# A nanobody against a response regulatory domain

The binder covers a surface formed by the end of the target's last helix, a neighbouring strand and several loops. The target is a response regulatory domain-containing protein from Alphaproteobacteria, and the binder is a nanobody with three binding loops, CDR1 to CDR3.

Target sequence: MSELLSGRRILVVEDEMLILMMVEGILEDLGCRSVTSAATVKKAVSLIESEFFDAATLDMNLGGDDSSSVADALLKSGVPFIFCTGNDRPEMREGFRDHIVLNKPFRDADLTTALTQLLT

Starting nanobody: EVQLVESGGRLVRTGGSLRLSCAASGFTFSTYPMGWFRQAPGKEREVVAAISWNGDIAWHADFVKGRFTISRDNAKNTVYLQMNSLKPEDTAVYYCAARRPGKRRTPESYQYWGQGTQVTVSS

All structures and effects here come from comparing computed models, and none is measured. Residues are numbered sequentially along each chain, without an antibody numbering scheme. Each candidate makes changes to the baseline, the best nanobody so far, and is judged against it. Residues belong to the binder unless marked as the target's.

## CDR3 and the edges of the site

What happens with K103E and Y110R together? In CDR3, K103 hydrogen-bonds to the backbone of target G95 and rests against target D98, while Y110 only grazes target T120.

Prediction: A large predicted loss, so the starting design remains the baseline. The candidate has no reliable placement on the target. A glutamate near target D98 may be repelled, but Y110R could also be responsible.

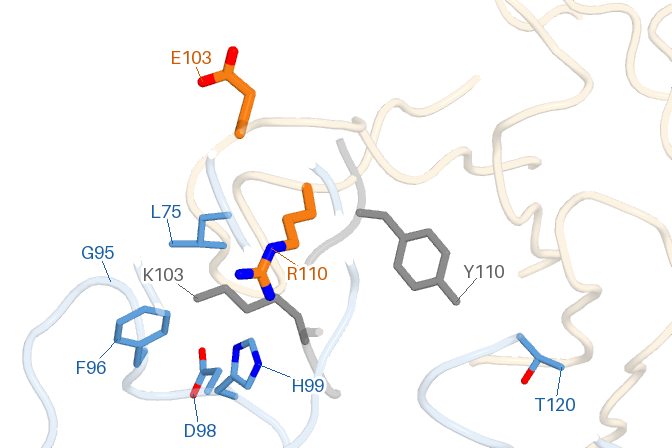
K103E and Y110R laid onto the baseline's pose near target G95, D98 and T120, with old side chains gray, new ones orange and target residues blue. Each close-up shows one of several predicted models, with close polar atoms joined by dashes; the text goes by what most predictions agree on, which may be fewer bonds.

How does the pair I51K and P101I fare? I51 in CDR2 lies at the fringe of target T120, and P101 in CDR3 sits against target P80.

Prediction: Predicted affinity falls, and neither change is kept. The modelled complex is too uncertain to show new contacts or to reveal which change matters.

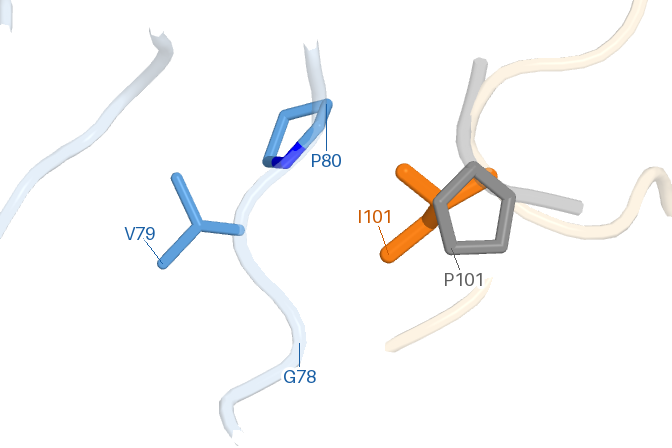
P101I beside target G78, V79 and P80.

What do W53I and K103R do? W53 in CDR2 brushes target R8 and D54, and K103 contacts target G95 and D98.

Prediction: Predicted affinity rises, and this candidate becomes the baseline. I53 makes only glancing contact with target L119, while R103 gives up the hydrogen bond and lightly touches target G95, D98 and nearby residues. These contacts do not explain the gain, and neither change can be credited alone.

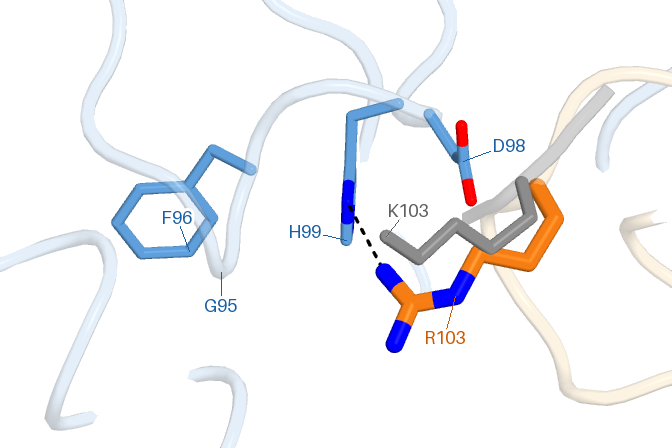
K103R with target G95, F96, D98 and H99.

What follows from G102E? G102 in CDR3 has no side chain, and its backbone hydrogen-bonds to the backbone of target I100.

Prediction: Predicted affinity is about level, so the baseline keeps glycine. E102 lies against target L75 and H99 without the backbone bond, and binder R99 gains a hydrogen bond to the backbone of target L118. The new contacts may roughly offset the lost one.

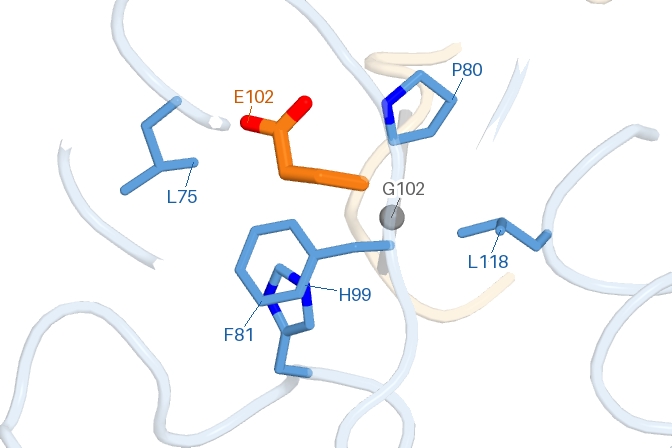
G102E among target L75, P80, F81, H99 and L118.

How does S109G affect the design? S109 sits in CDR3 and has no lasting contact with the target.

Prediction: A large predicted gain, and S109G joins the baseline. G109 makes no lasting contact either, and binder P101 stops resting on target P80, so the contacts offer no explanation. Glycine permits backbone angles that other residues disfavor, which might help CDR3 settle into a suitable shape.

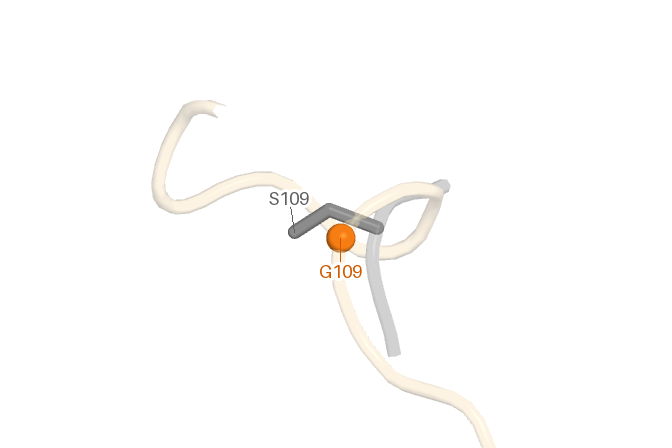
S109G, with no target residue close enough to be drawn.

## Around the target's helix end and R8

What is the effect of R105T? R105 in CDR3 lies against target Q117, bonds to it through its own backbone, and also hydrogen-bonds to target T120.

Prediction: Predicted affinity falls sharply, and the change is dropped. T105 still touches target Q117 but makes neither hydrogen bond, although binder R99 gains one to the backbone of target L118. Threonine is probably too short to reach target T120.

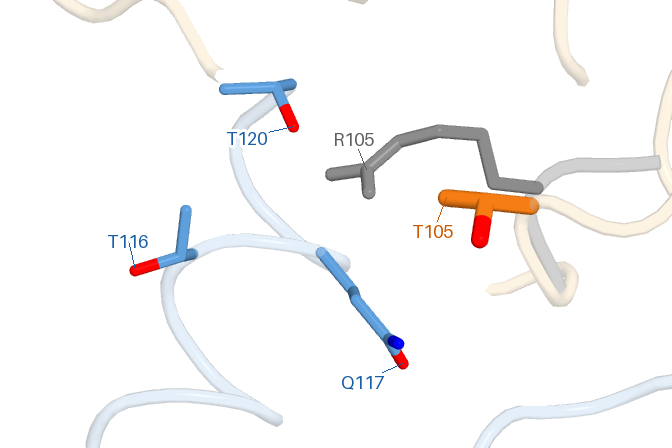
R105T next to target T116, Q117 and T120.

What about D56P? D56 in CDR2 forms a salt bridge with target R8.

Prediction: The predicted loss is large, and D56 stays. No dependable binding arrangement emerges. Proline removes the negative charge that pairs with the arginine and also constrains the backbone, and either could account for the result.

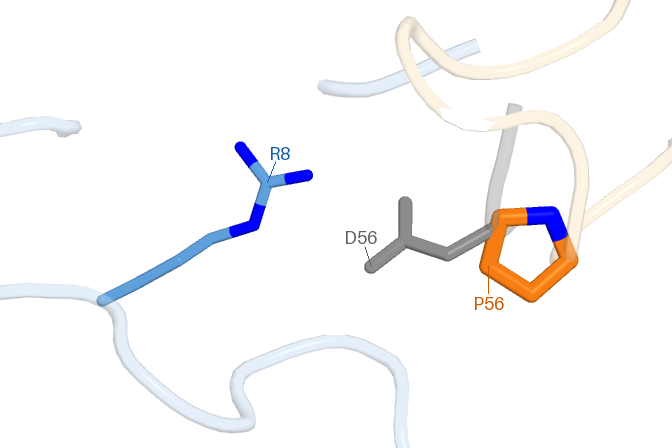
D56P beside target R8.

How do I51F and R105K fare together? I51 scarcely meets target T120, whereas R105 hydrogen-bonds to target Q117 and T120.

Prediction: A large predicted loss leaves the baseline as it is. The candidate cannot be placed with confidence. Lysine keeps the positive charge but lacks arginine's broad, flat hydrogen-bonding tip, and phenylalanine may crowd the base of CDR2. Their effects cannot be separated.

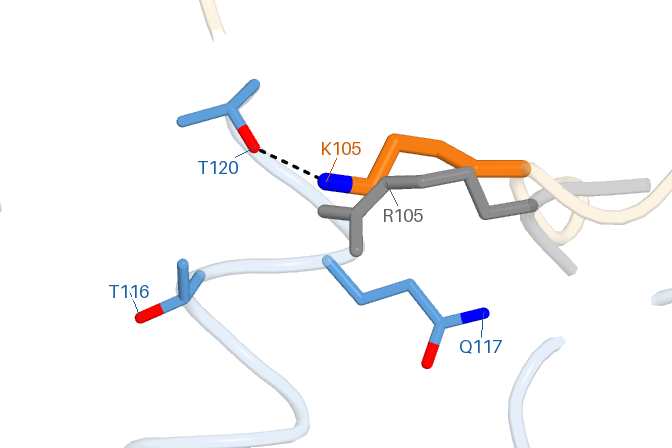
R105K near target T116, Q117 and T120.

What comes of P33H with G102Q? P33 in CDR1 rests on target T120, and the G102 backbone hydrogen-bonds to target H99 and I100.

Prediction: Predicted affinity falls, and both changes are set aside. H33 bonds to the backbone of target L118 and T120, while Q102 keeps the bond to target I100 and now just leans on target H99. Other contacts appear too, but A50, I57 and W59 lose their packing on target T120, L119 and T116, respectively. The larger side chains may shift CDR2, so that new contacts come at the expense of established ones.

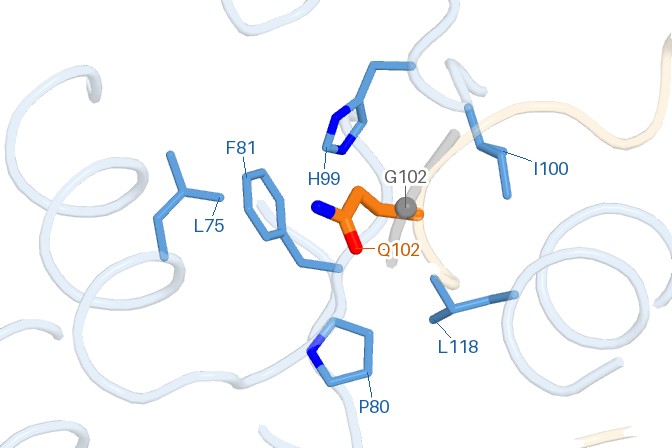
G102Q with target P80, H99, I100 and L118.

## Between the target's D98 loop and its chain ends

What happens with R104A and R105I? R104 in CDR3 meets target D98 through a backbone-to-backbone hydrogen bond, packing and a salt bridge. R105 links target Q117 and T120.

Prediction: Predicted affinity falls steeply, and the pair is discarded. A104 only skims target D98 and I100, and I105 touches target Q117 without hydrogen bonds. Binder G102 also loses its bond to target I100, though R99 gains one to target T120. Together, the shorter nonpolar side chains seem to loosen CDR3 from both loop and helix.

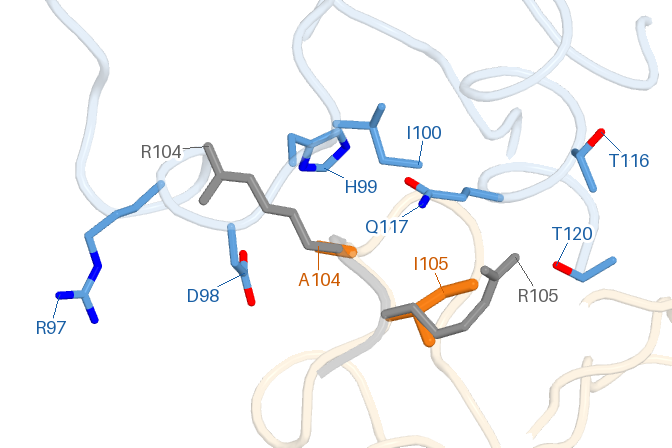
R104A and R105I with target D98, I100, Q117 and T120.

What does R99M do? Binder R99, at the start of CDR3, hydrogen-bonds to the backbone of target Q117.

Prediction: It brings a large predicted loss, so R99 remains. M99 hardly reaches target T120, and R105 loses its backbone bond to target Q117, while P101 regains contact with target P80. The end of a helix exposes backbone carbonyls, which likely suit arginine better than methionine, whose side chain cannot donate a hydrogen bond.

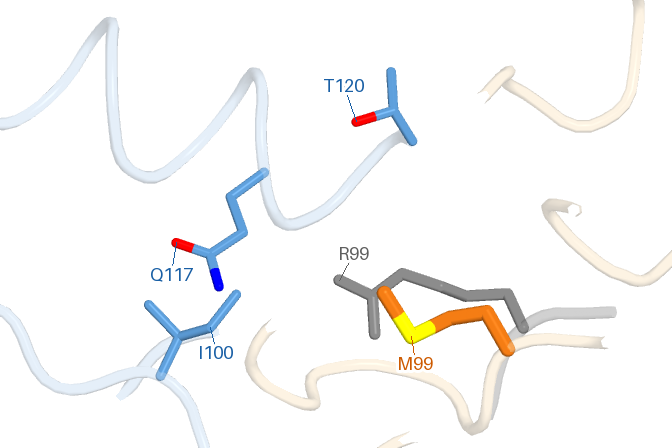
R99M near target I100, Q117 and T120.

How does the design respond to A50L and D56Y in CDR2? A50 sits against target T120, and D56 pairs with target R8.

Prediction: Predicted affinity falls a long way, and the baseline stands. There is no trustworthy pose to inspect. As with D56P, the charge for the salt bridge is gone, but leucine could also be too bulky for alanine's place.

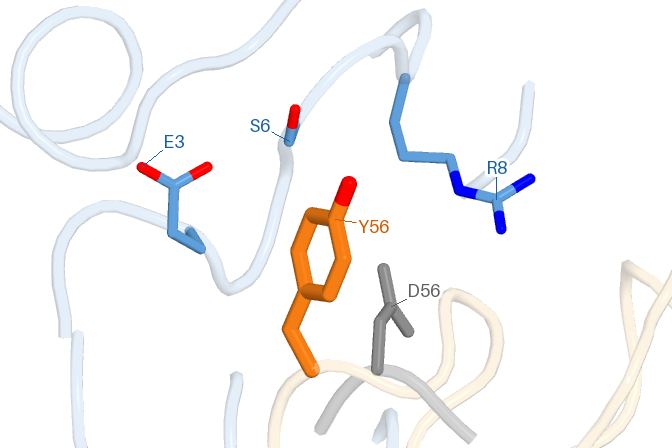
D56Y beside target E3, S6 and R8.

What results from I57T with R104Y? I57 in CDR2 nestles among target L4, R8, L119 and T120, and R104 engages target D98.

Prediction: A large predicted loss, with neither change carried forward. T57 hydrogen-bonds to target R8 and still touches target T120, but leaves the leucines. Y104 trades target D98 for packing against target I100 and Q117 and a bond to the backbone of target V101. These additions apparently cannot replace the hydrophobic contacts and the hold on target D98.

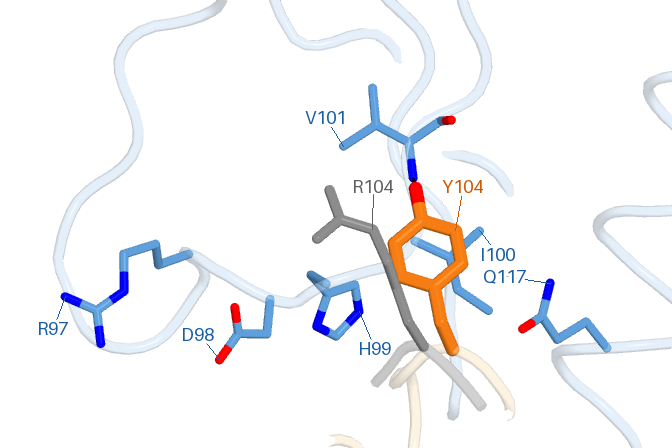
R104Y among target D98, I100, V101 and Q117.

What do R103K and R105Y do together? In the baseline, R103 rests on target D98, and R105 bonds to target Q117 and T120.

Prediction: A predicted gain makes this candidate the baseline. K103, the starting residue, recovers its bond to the backbone of target G95. Y105 keeps the packing and hydrogen bonds that arginine made, plausibly because tyrosine is also long and flat with a polar tip. Binder R99 now lies against target T120, while E108 comes close to the like-charged target D98. Either change, or both, may supply the gain.

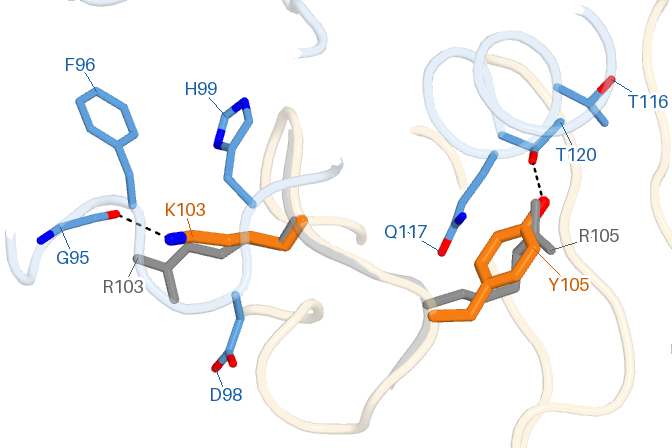
R103K and R105Y with target G95, D98, Q117 and T120.

How about I57V with K103F? I57 contacts target L4, L119 and T120, while K103 bonds to target G95 and leans on target D98.

Prediction: Predicted affinity falls, so I57 and K103 stay. V57 no longer reaches target L119, and F103 lies along target F96, D98 and H99 without the hydrogen bond. Thinner hydrophobic packing or the missing polar contact could each be the cause.

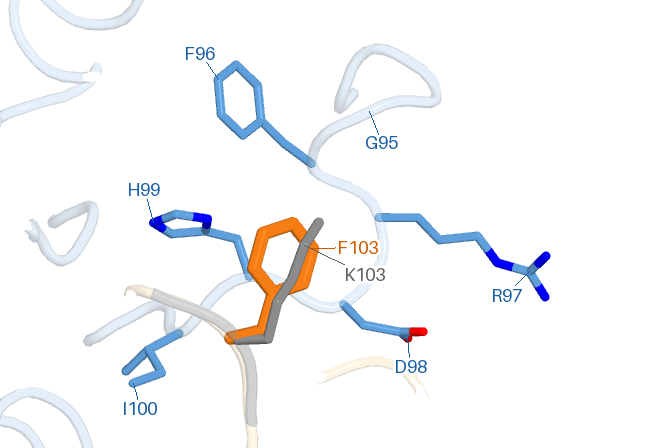
K103F along target G95, F96, D98 and H99.

What is the effect of P33Y and N54S? P33 sits on target T120, and N54 in CDR2 is in marginal contact with target R8.

Prediction: The result is a large predicted loss, and neither change is adopted. The binder's position is uncertain. Tyrosine may be too large for position 33, as histidine may be, but neither is tested alone.

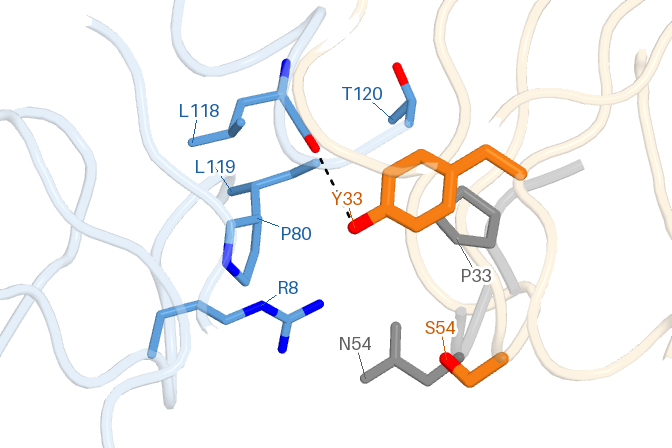
P33Y and N54S near target R8, L118, L119 and T120.

## CDR3 beside target D98 and I100

What does R104N do? In the current baseline, R104 bonds backbone to backbone with target D98 and lies against target I100.

Prediction: A predicted loss, and arginine is retained. N104 keeps that bond and adds another to the backbone of target D98, but the packing on target I100 disappears, as does the backbone bond from Y105 to target Q117. Arginine's length may matter more than an extra hydrogen bond.

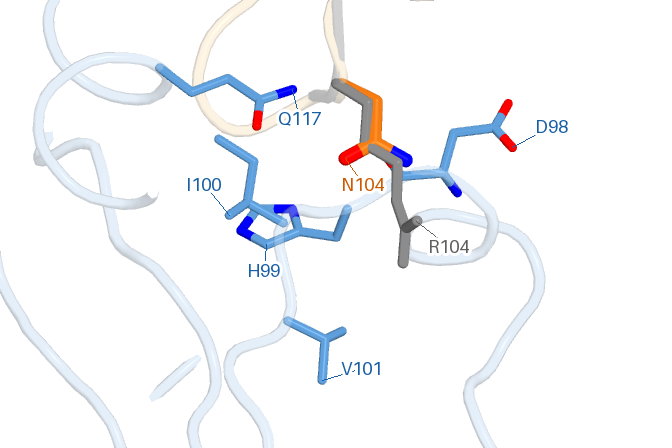
R104N beside target D98, I100 and Q117.

And what of R104F, which replaces the same arginine against target D98 and I100?

Prediction: Predicted affinity falls sharply, and the baseline is unchanged. The modelled placement is too doubtful to yield contacts. Taken with the other changes at this position, the result suggests that bulk alone cannot stand in for a long, flexible, positive side chain.

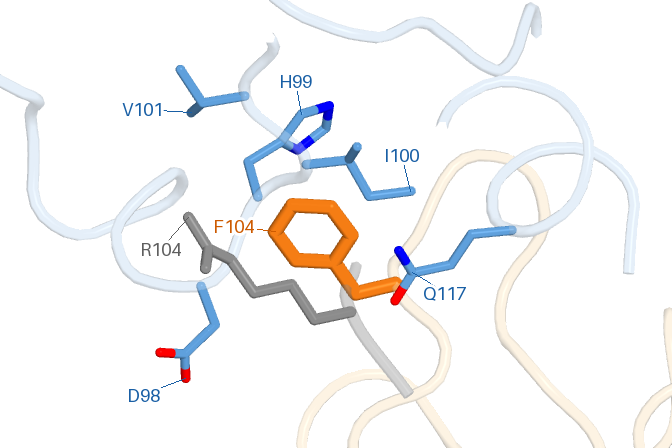
R104F laid onto the baseline's pose near target D98, I100 and Q117.

## The whole interface

The best design differs from the start by W53I, R105Y and S109G, with position 103 back at lysine. It shows a large predicted gain over the starting nanobody, and its interface is modelled with confidence.

Final nanobody: EVQLVESGGRLVRTGGSLRLSCAASGFTFSTYPMGWFRQAPGKEREVVAAISINGDIAWHADFVKGRFTISRDNAKNTVYLQMNSLKPEDTAVYYCAARRPGKRYTPEGYQYWGQGTQVTVSS

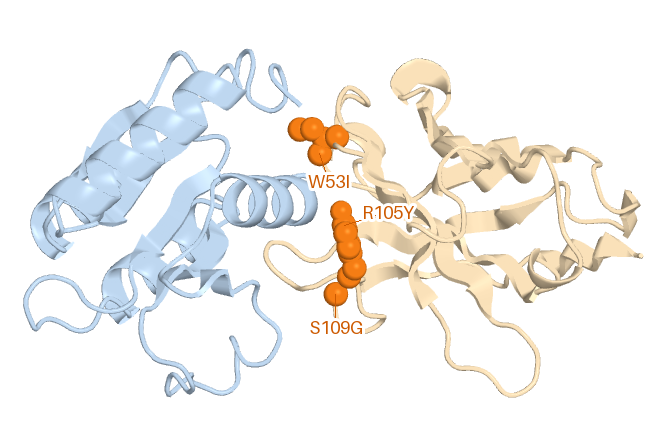
The final complex, with the target pale blue, the binder pale orange and side chains that differ from the start as orange spheres.

The predictions favor a CDR3 that joins the target's D98 loop to the end of its last helix. Along the loop, G102 and R104 supply backbone hydrogen bonds and K103 reaches target G95, with arginine preferred at 104. At the helix, they favor the hydrogen-bond donor R99 and a side chain at 105 that covers target Q117 while bonding to target T120, as tyrosine and arginine do. Glycine is favored at 109 despite having no steady contact.

In the other loops, the favored design has small P33 and A50 against target T120, acidic D56 opposite target R8, hydrophobic I57 against target L4 and L119, and W59 on target T116. Support here is less direct, since only position 56 is changed alone and W59 is never varied.

The clearest changes to avoid are proline at 56, methionine at 99, asparagine or phenylalanine at 104, and threonine at 105. Paired changes also caution against bulk at 33 and 50 and a negative charge at 103. New hydrogen bonds are no promise of higher predicted affinity when they displace existing contacts.